Q: The target is heme oxygenase: MIASPALLALREATASAHETLEVQARIEPRLSDHATRAATVAAFYRFHAGLEPLSHPLAAALNAELDASFEPRSRANGIAQDLTILGQRVPPPARPAAPASAGEALGWVYVAEGSMLGGRIIRRRLAAEGRDLDGLGFLDPYGEETGARWRAFMDLLDRACVSGHVTIDQVVKGGIDGFAFAHRTLQPQPQEAAA

The starting binder is a nanobody: EVQLVESGGGVVQPGGSLRLSCAASGFTIEGLDLYWYRQAAGIERELIATIDFDDYKRYVDSVKGRFTISRDNSENTMYLQMNSLRAEDTGLYYCARWSHYEGRRMYWGQGTLVTVSS

Here is the predicted structure of the unmutated complex.
């Protein structure tokens, strides 16, 4: 199928929230500045480490049920390695409310995977500006597999909606809630104590 | 200023070819998802071809094998090569883009008219 109705609905429903997150969280400036890089990477760890235990099992179950090709992969371990490079202590995970359905879990995964695709753009821009990339491995977790993994997720999403295992409304709710969680978790912390 | 400007439309006989261009300004097309849509009279806009940020291409069945989407990052331009045109391909053709990072909305061109008639 050339176009996923669920993807189009997700993009439309979450575009404003995503833009607000980018403006208010100021992710790229914070990753560029060594004074704020480690705290920003730590915030990404808290986001992914909180999201994955609640969403990945549901996405994996759908993947197996629908014989699709998107096996969820953890990003939290890679981000912990980035924190070690930056000399930053690994923080406890953030704790969102669990998704109420597998459809909402797919919406969460959309947010997590979409933010990593944006991360590749940030990483490429920083490299083109001649900045060091220490502790920024998490921005490009899939390398050359990125396109294939994104297409596999889109295929799972489409199959799940077409088969009736999830609804577009559930997926959209998950996307909205996932961006709300990202917005709460990724904000600059004015009193974040240095270790 | 973000703009997409389509060109290359015109009148062509069945079986003919046209190449549509979508020139982008105010942003770089590299790394973006890009789309061609068409709209026949009285019908809602139909997505017909996509090229994703990784240059993977997809087509609706009605144009598969006849149309080819491509992009040229050095010219900041996307193309739609249209071969073996049919009367049902007549319509207004739009390009659109989506960004995974900046400008998180669909931006549309103005459209270019393709008329396939004998």
């Amino acid at each position: 199928m050339i176009a996923s109705p669920a993807l189009l609905a997700l993009r439309e429903a979450t575009a404003s929230a995503h833009e607000t997150l980018e403006v208010q969280a100021r992710i790229e400036p914070r990753l560029s500045d060594h004074a704020t890089r480690a705290a920003t990477v730590a915030a990404f760890y808290r986001f992914h480490a909180g999201l994955e235990p609640l969403s990945h099992p549901l996405a994996a179950a759908l993947n197996a049920e629908l014989d699709a090709s998107f096996e969820p992969r953890s990003r939290a371990n890679g981000i912990a390695q980035d924190l070690t490079i930056l000399g930053q202590r690994v923080p406890p995970p953030a704790r969102p409310a669990a998704p109420a359905s597998a459809g909402e879990a797919l919406g969460w995964v959309y947010v997590a995977e979409g933010s990593m695709l944006g991360g590749r753009i940030i990483r490429r821009r920083l490299a083109a500006e001649g900045r060091d990339l220490d502790g920024l491995g998490f921005l490009d977790p899939y390398g050359e597999e990125t396109g294939a993994r994104w297409r596999a997720f889109m295929d799972l999403l489409d199959r799940a909606c077409v088969s009736g295992h999830v609804t577009i409304d559930q997926v959209v709710k998950g996307g909205i809630d996932g961006f709300a969680f990202a917005h709460r978790t990724l904000q600059p912390q004015p009193q974040e104590a240095a270790a | 200023e973000v703009q997409l400007v389509e060109s290359g439309g015109g009148v062509v006989q069945p079986g003919g070819s046209l190449r549509l261009s979508c020139a982008a300004s105010g942003f770089t097309i590299e790394g973006l998802d890009l789309y061609w849509y068409r709209q026949a009279a009285g019908i809602e806009r139909e997505l017909i071809a996509t090229i994703d940020f990784d240059d993977y291409k997809r087509y609706v069945d009605s144009v598969k094998g006849r149309f080819t989407i491509s992009r040229d990052n050095s010219e900041n331009t996307m193309y739609l090569q249209m071969n073996s045109l049919r009367a049902e391909d007549t319509g207004l053709y739009y390009c659109a883009r989506w960004s995974h990072y900046e400008g998180r909305r669909m931006y549309w061109g103005q459209g270019t008219l393709v008329t396939v008639s004998s």

Where do they meet?

A: The site is mostly helical, including target R11 to E28, L117 to R125 and T146 to R151, which the binder's CDR loops engage. The binder's framework rests on target I2 and A3. Numbering runs sequentially along each chain, with no antibody scheme. Every structure and effect on binding described here comes from computation, not experiment.

Q: What does F53H in the binder's CDR2 do to complex formation?

A: Complex formation is predicted to be strongly disfavoured. F53 lies against target L117, T146, G147 and W150, a largely nonpolar patch that probably suits phenylalanine better than the more polar histidine. The candidate cannot be placed reliably on the target, so its contacts are unknown.

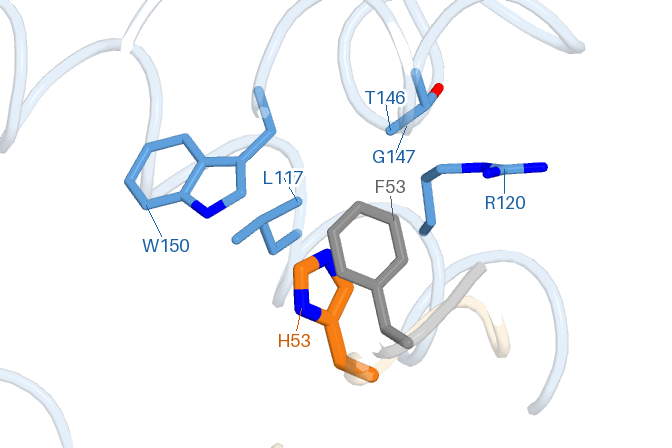
F53H near target L117, T146, G147 and W150, with the old side chain gray, the new one orange and target residues blue. Throughout, dashed lines are the polar contacts of just the one model drawn; a bond that most other predictions lack is treated as absent in the text.

Q: Is G31D in CDR1 an improvement or a regression?

A: A predicted improvement, and it joins the parent sequence, the best design so far. Glycine makes no lasting contact, whereas aspartate touches target I121 and forms a salt bridge with R124, apparently using a charge that position 31 previously could not reach.

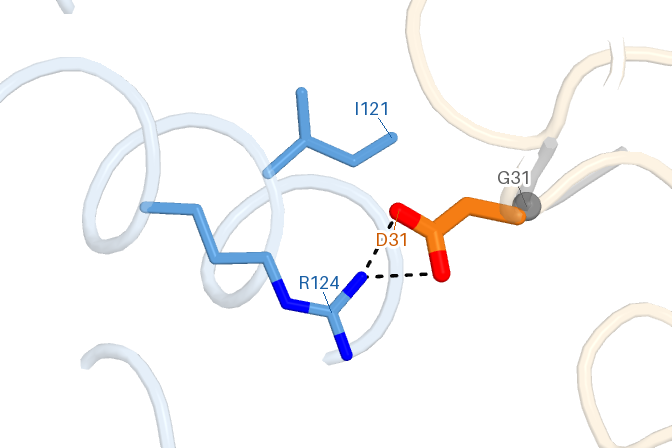
G31D with target I121 and R124.

Q: Does Y56R in CDR2 improve recognition of the target?

A: No, predicted recognition worsens sharply. Y56 rests against target R151, and the candidate has no dependable bound arrangement. Replacing an aromatic ring with a positive charge beside that arginine plausibly causes repulsion.

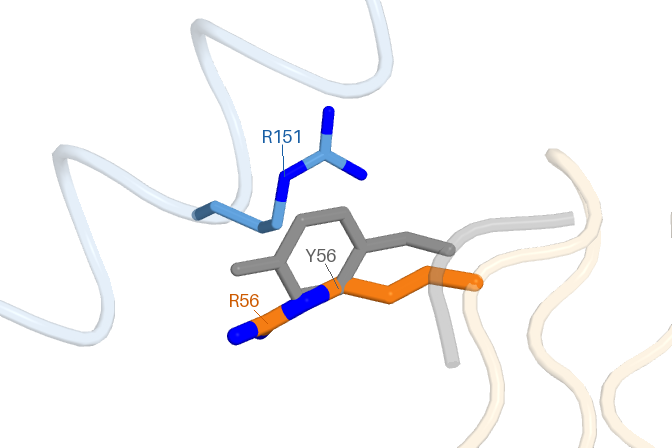
Y56R with target R151.

Q: Does Y35Q in CDR1 outperform the parent sequence?

A: No, modelled binding is on par, and Y35 stays. Its hydrogen bond to target R11 disappears, and glutamine finds no stable partner. Binder D33 also loses its salt bridge to R11, while F53 and D54 lose contact with target W150 and G147, respectively. The contacts do not explain why these losses cost so little.

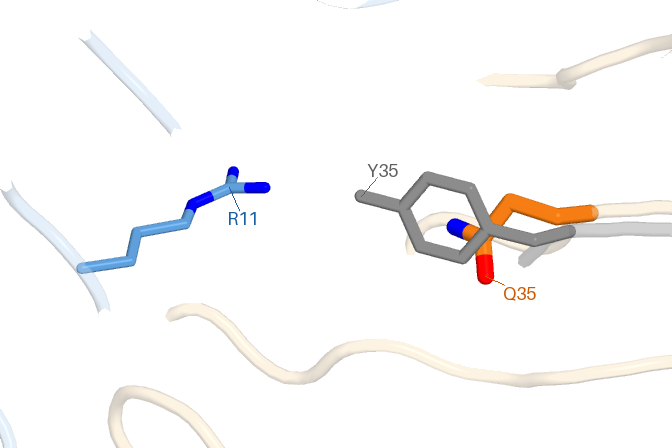
Y35Q with target R11.

Q: How do T50M and Y56E together, both in CDR2, affect complex formation?

A: It is predicted to be disfavoured. Binder position 50 still touches target I2, and position 56 still touches R151, though the glutamate forms no salt bridge. Losing the aromatic ring may matter, but either mutation could be responsible.

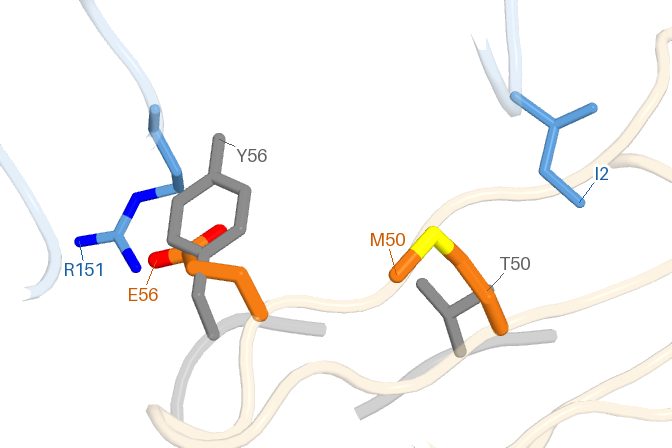
T50M and Y56E with target I2 and R151.

Q: Is R104W in CDR3 a step forward or back for binding?

A: A predicted step forward, and it is kept. In the parent sequence, R104 contacts target A15, H18 and E19, with a salt bridge to E19. Tryptophan hydrogen-bonds to H18 and lies across H18, E19 and E22. Its broad ring may cover this helix well enough to outweigh the lost charge pair.

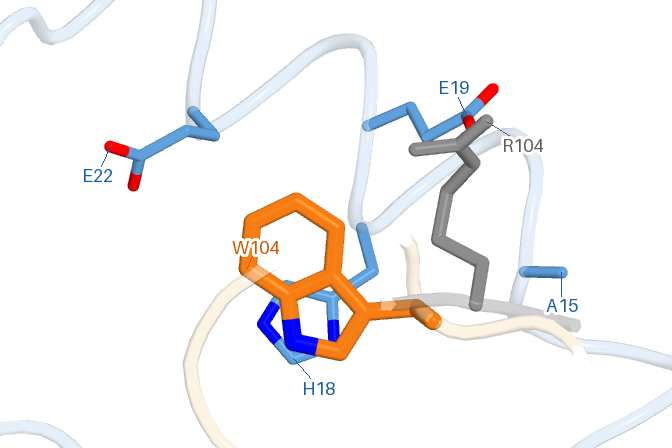
R104W with target A15, H18, E19 and E22.

Q: Does D52Q in CDR2 confer better recognition?

A: No, recognition is expected to worsen. The salt bridge to target R151 gives way to a neutral hydrogen bond and packing, which suggests that the charge matters here. Neighbouring binder residues F53 and D54 also lose their respective contacts with target W150 and G147.

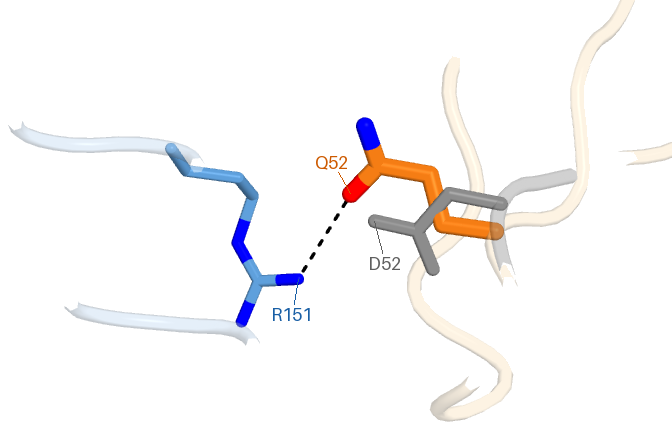
D52Q with target R151.

Q: Is it fair to say that W98Y in CDR3 outperforms the parent sequence?

A: Yes, it is predicted to bind better, and it is carried forward. Both rings sit against target R11, but binder R105 now touches target A15 and hydrogen-bonds to S16. The smaller ring may let the loop settle closer to the helix.

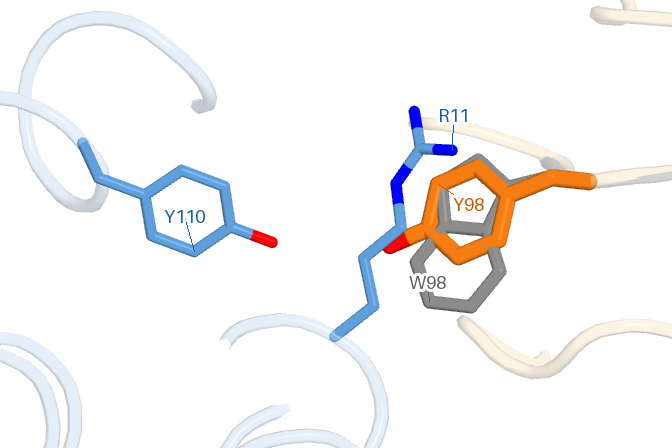
W98Y with target R11 and Y110.

Q: What does the reversal W104R do to complex formation?

A: It is predicted to be disfavoured, so W104 stays. Arginine keeps the hydrogen bond to target H18 but no longer covers E19 and E22. Binder Y101 gains contacts with target E28, G118 and I122, while CDR2 loses packing against W150 and G147. Tryptophan's coverage seems valuable alongside Y98 too.

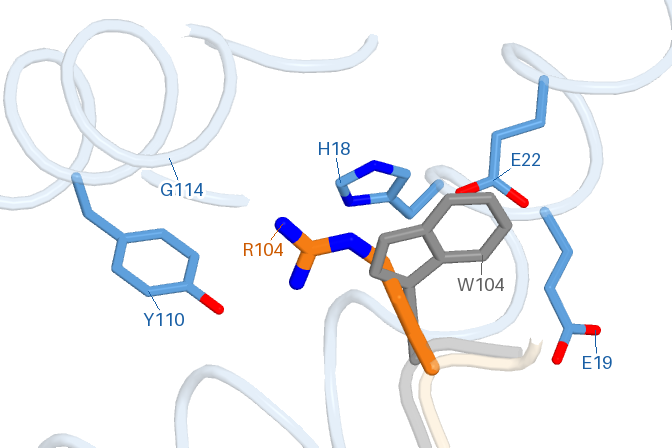
W104R with target H18, E19 and E22.

Q: Is D54S in CDR2, combined with E102R in CDR3, an improvement or a regression?

A: A computed improvement, and both enter the parent sequence. S54 hydrogen-bonds to target R151, replacing aspartate's salt bridge there and its contact with G147. E102 only grazes target R125, whereas R102 forms a salt bridge with E22. Binder Y101 also gains hydrogen bonds to target E28 and R125 and contact with I122. A positive charge plausibly suits this acidic spot, but neither mutation can be credited alone.

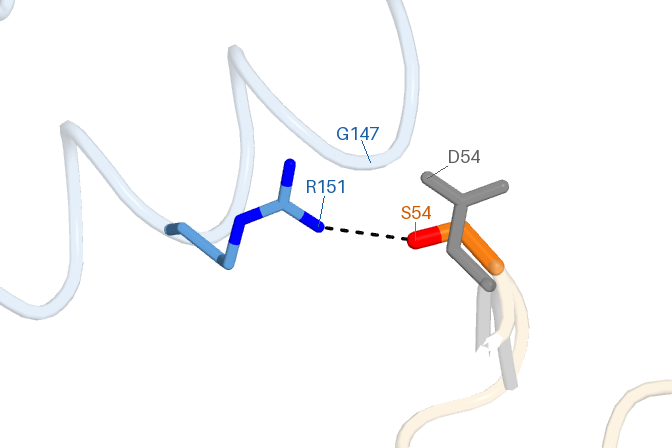
D54S with target G147 and R151.

Q: Does Y56V improve recognition?

A: No, modelled recognition worsens. Valine still touches target R151, but a small branched side chain probably cannot match a flat ring against arginine. Binder R58 also loses its packing against target I2.

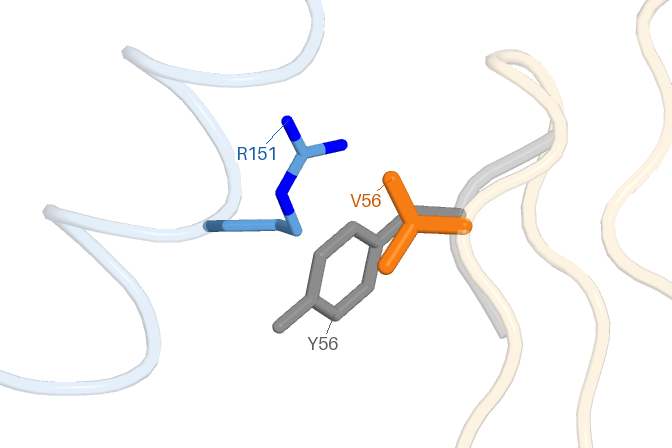
Y56V with target R151.

Q: Does the R102K candidate outperform the parent sequence?

A: No, predicted binding is about the same, and R102 remains. Lysine preserves the salt bridge to target E22, suggesting that either positive side chain can serve.

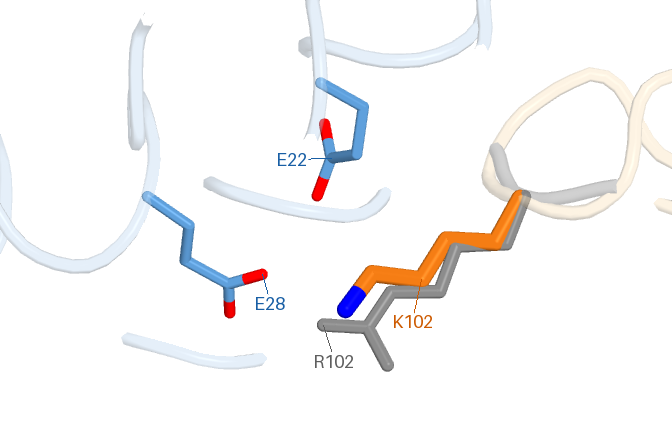
R102K with target E22 and E28.

Q: What is the outlook for complex formation with F53T?

A: It is predicted to be disfavoured. Phenylalanine spans target L117, T146, G147 and W150, while threonine merely brushes L117. Together with the histidine result, this suggests that the patch needs a large nonpolar side chain.

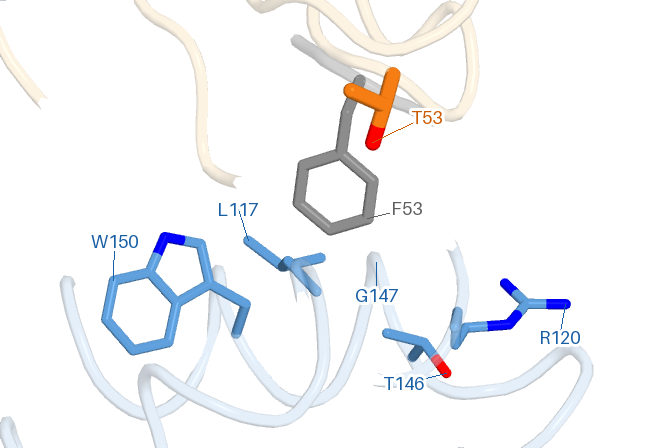
F53T with target L117, T146, G147 and W150.

Q: Are S54D and W104R together a gain or a loss for binding?

A: A predicted loss. Aspartate trades serine's hydrogen bond for a salt bridge with target R151 and contact with G147. Arginine holds on to target H18 but gives up E19 and E22. That echoes W104R alone, although the effect of S54D cannot be separated out.

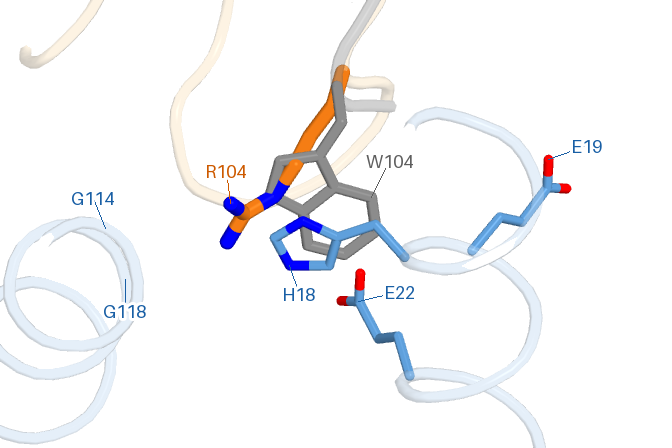
W104R with target H18, E19 and E22.

Q: Does T50F with S54E confer improved recognition?

A: No, computed recognition declines. Phenylalanine touches target I2, as threonine does. Glutamate exchanges serine's hydrogen bond to target R151 for a salt bridge with R120 and a hydrogen bond to the G147 backbone, while binder F53 loses target W150. The bulkier pair may displace CDR2, but their individual shares are unclear.

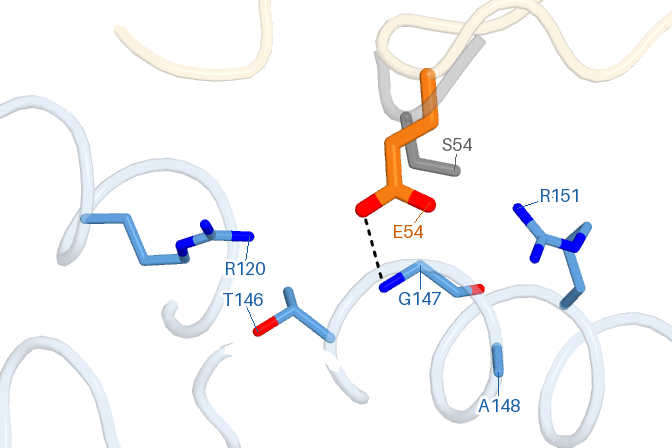
S54E with target R120, G147 and R151.

Q: Would R58V in CDR2 outperform the parent sequence?

A: No, it is predicted to underperform. Both side chains contact target I2, but only arginine hydrogen-bonds to the backbone of M1. Its reach and polar tip probably help hold the target's N-terminus.

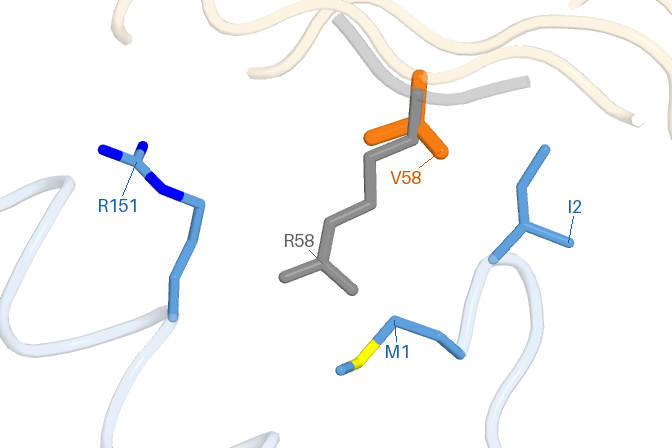
R58V with target M1 and I2.

Q: How does W104S affect complex formation?

A: It is predicted to be disfavoured. Serine still touches target H18, but loses the hydrogen bond and the contacts with E19 and E22. Binder R102 swaps its salt bridge to E22 for a backbone hydrogen bond, and Y101 gains target G118 but loses its hydrogen bond to R125. The large ring may also support the surrounding loop.

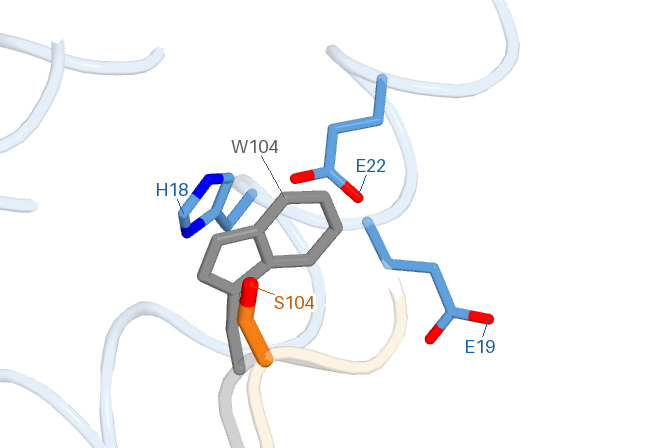
W104S with target H18, E19 and E22.

Q: Is Y98Q an improvement or a regression?

A: A large predicted regression. Glutamine keeps the contact with target R11 and even adds a hydrogen bond. However, binder W104 leaves target E19 and E22 for R11, and R102 loses its salt bridge to E22, which Y101 now touches. An aromatic residue at position 98 seems to keep CDR3 organised.

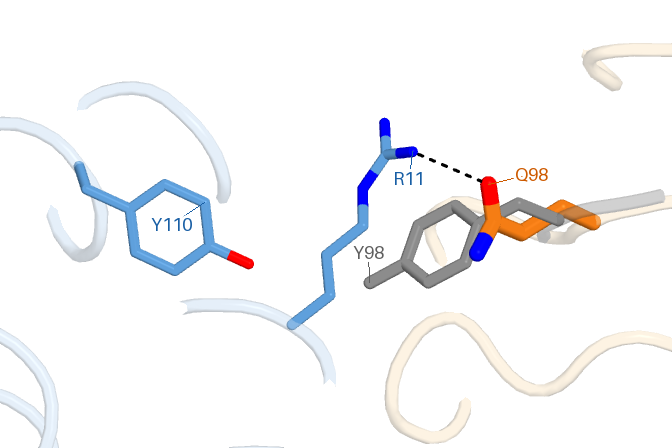
Y98Q with target R11 and Y110.

Q: Which design comes out best overall?

A: The one carrying G31D, D54S, W98Y, E102R and R104W. It is predicted to bind far better than the starting nanobody, and its interface is modelled with confidence.

Its sequence is: EVQLVESGGGVVQPGGSLRLSCAASGFTIEDLDLYWYRQAAGIERELIATIDFSDYKRYVDSVKGRFTISRDNSENTMYLQMNSLRAEDTGLYYCARYSHYRGWRMYWGQGTLVTVSS

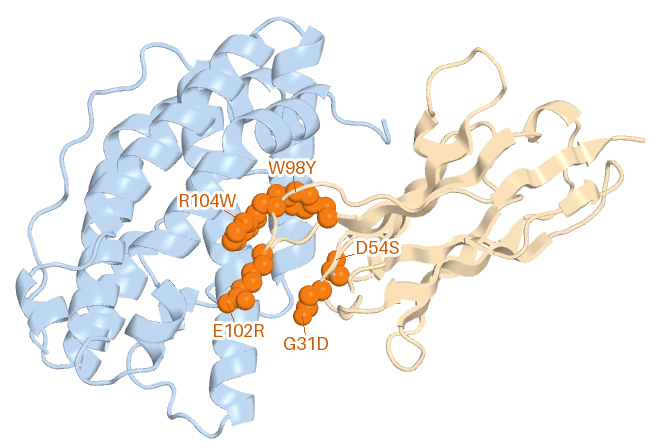
The whole final complex, with the target pale blue, the binder pale orange and side chains that differ from the start as orange spheres.

Q: What does this target want from a binder?

A: The predictions favour aromatic side chains at the binder's main packing positions: F53 on the target patch around L117 and W150, Y56 against R151, Y98 against R11, and W104 across H18, E19 and E22. Size depends on the position, since tyrosine beats tryptophan at 98.

Around these, they favour complementary charges, with binder D31 facing target R124 and D52 facing R151, plus binder R58 reaching the target's N-terminal backbone. Arginine and lysine serve about equally at binder position 102, opposite target E22, although the gain from R102 appears only together with S54.

They disfavour smaller or more polar replacements for the rings at 53, 56, 98 and 104, especially histidine at 53, arginine at 56 and glutamine at 98. Glutamine at 52 and valine at 58 are also predicted to weaken binding. An added hydrogen bond or salt bridge is no assurance of a better prediction when aromatic packing is lost along with it.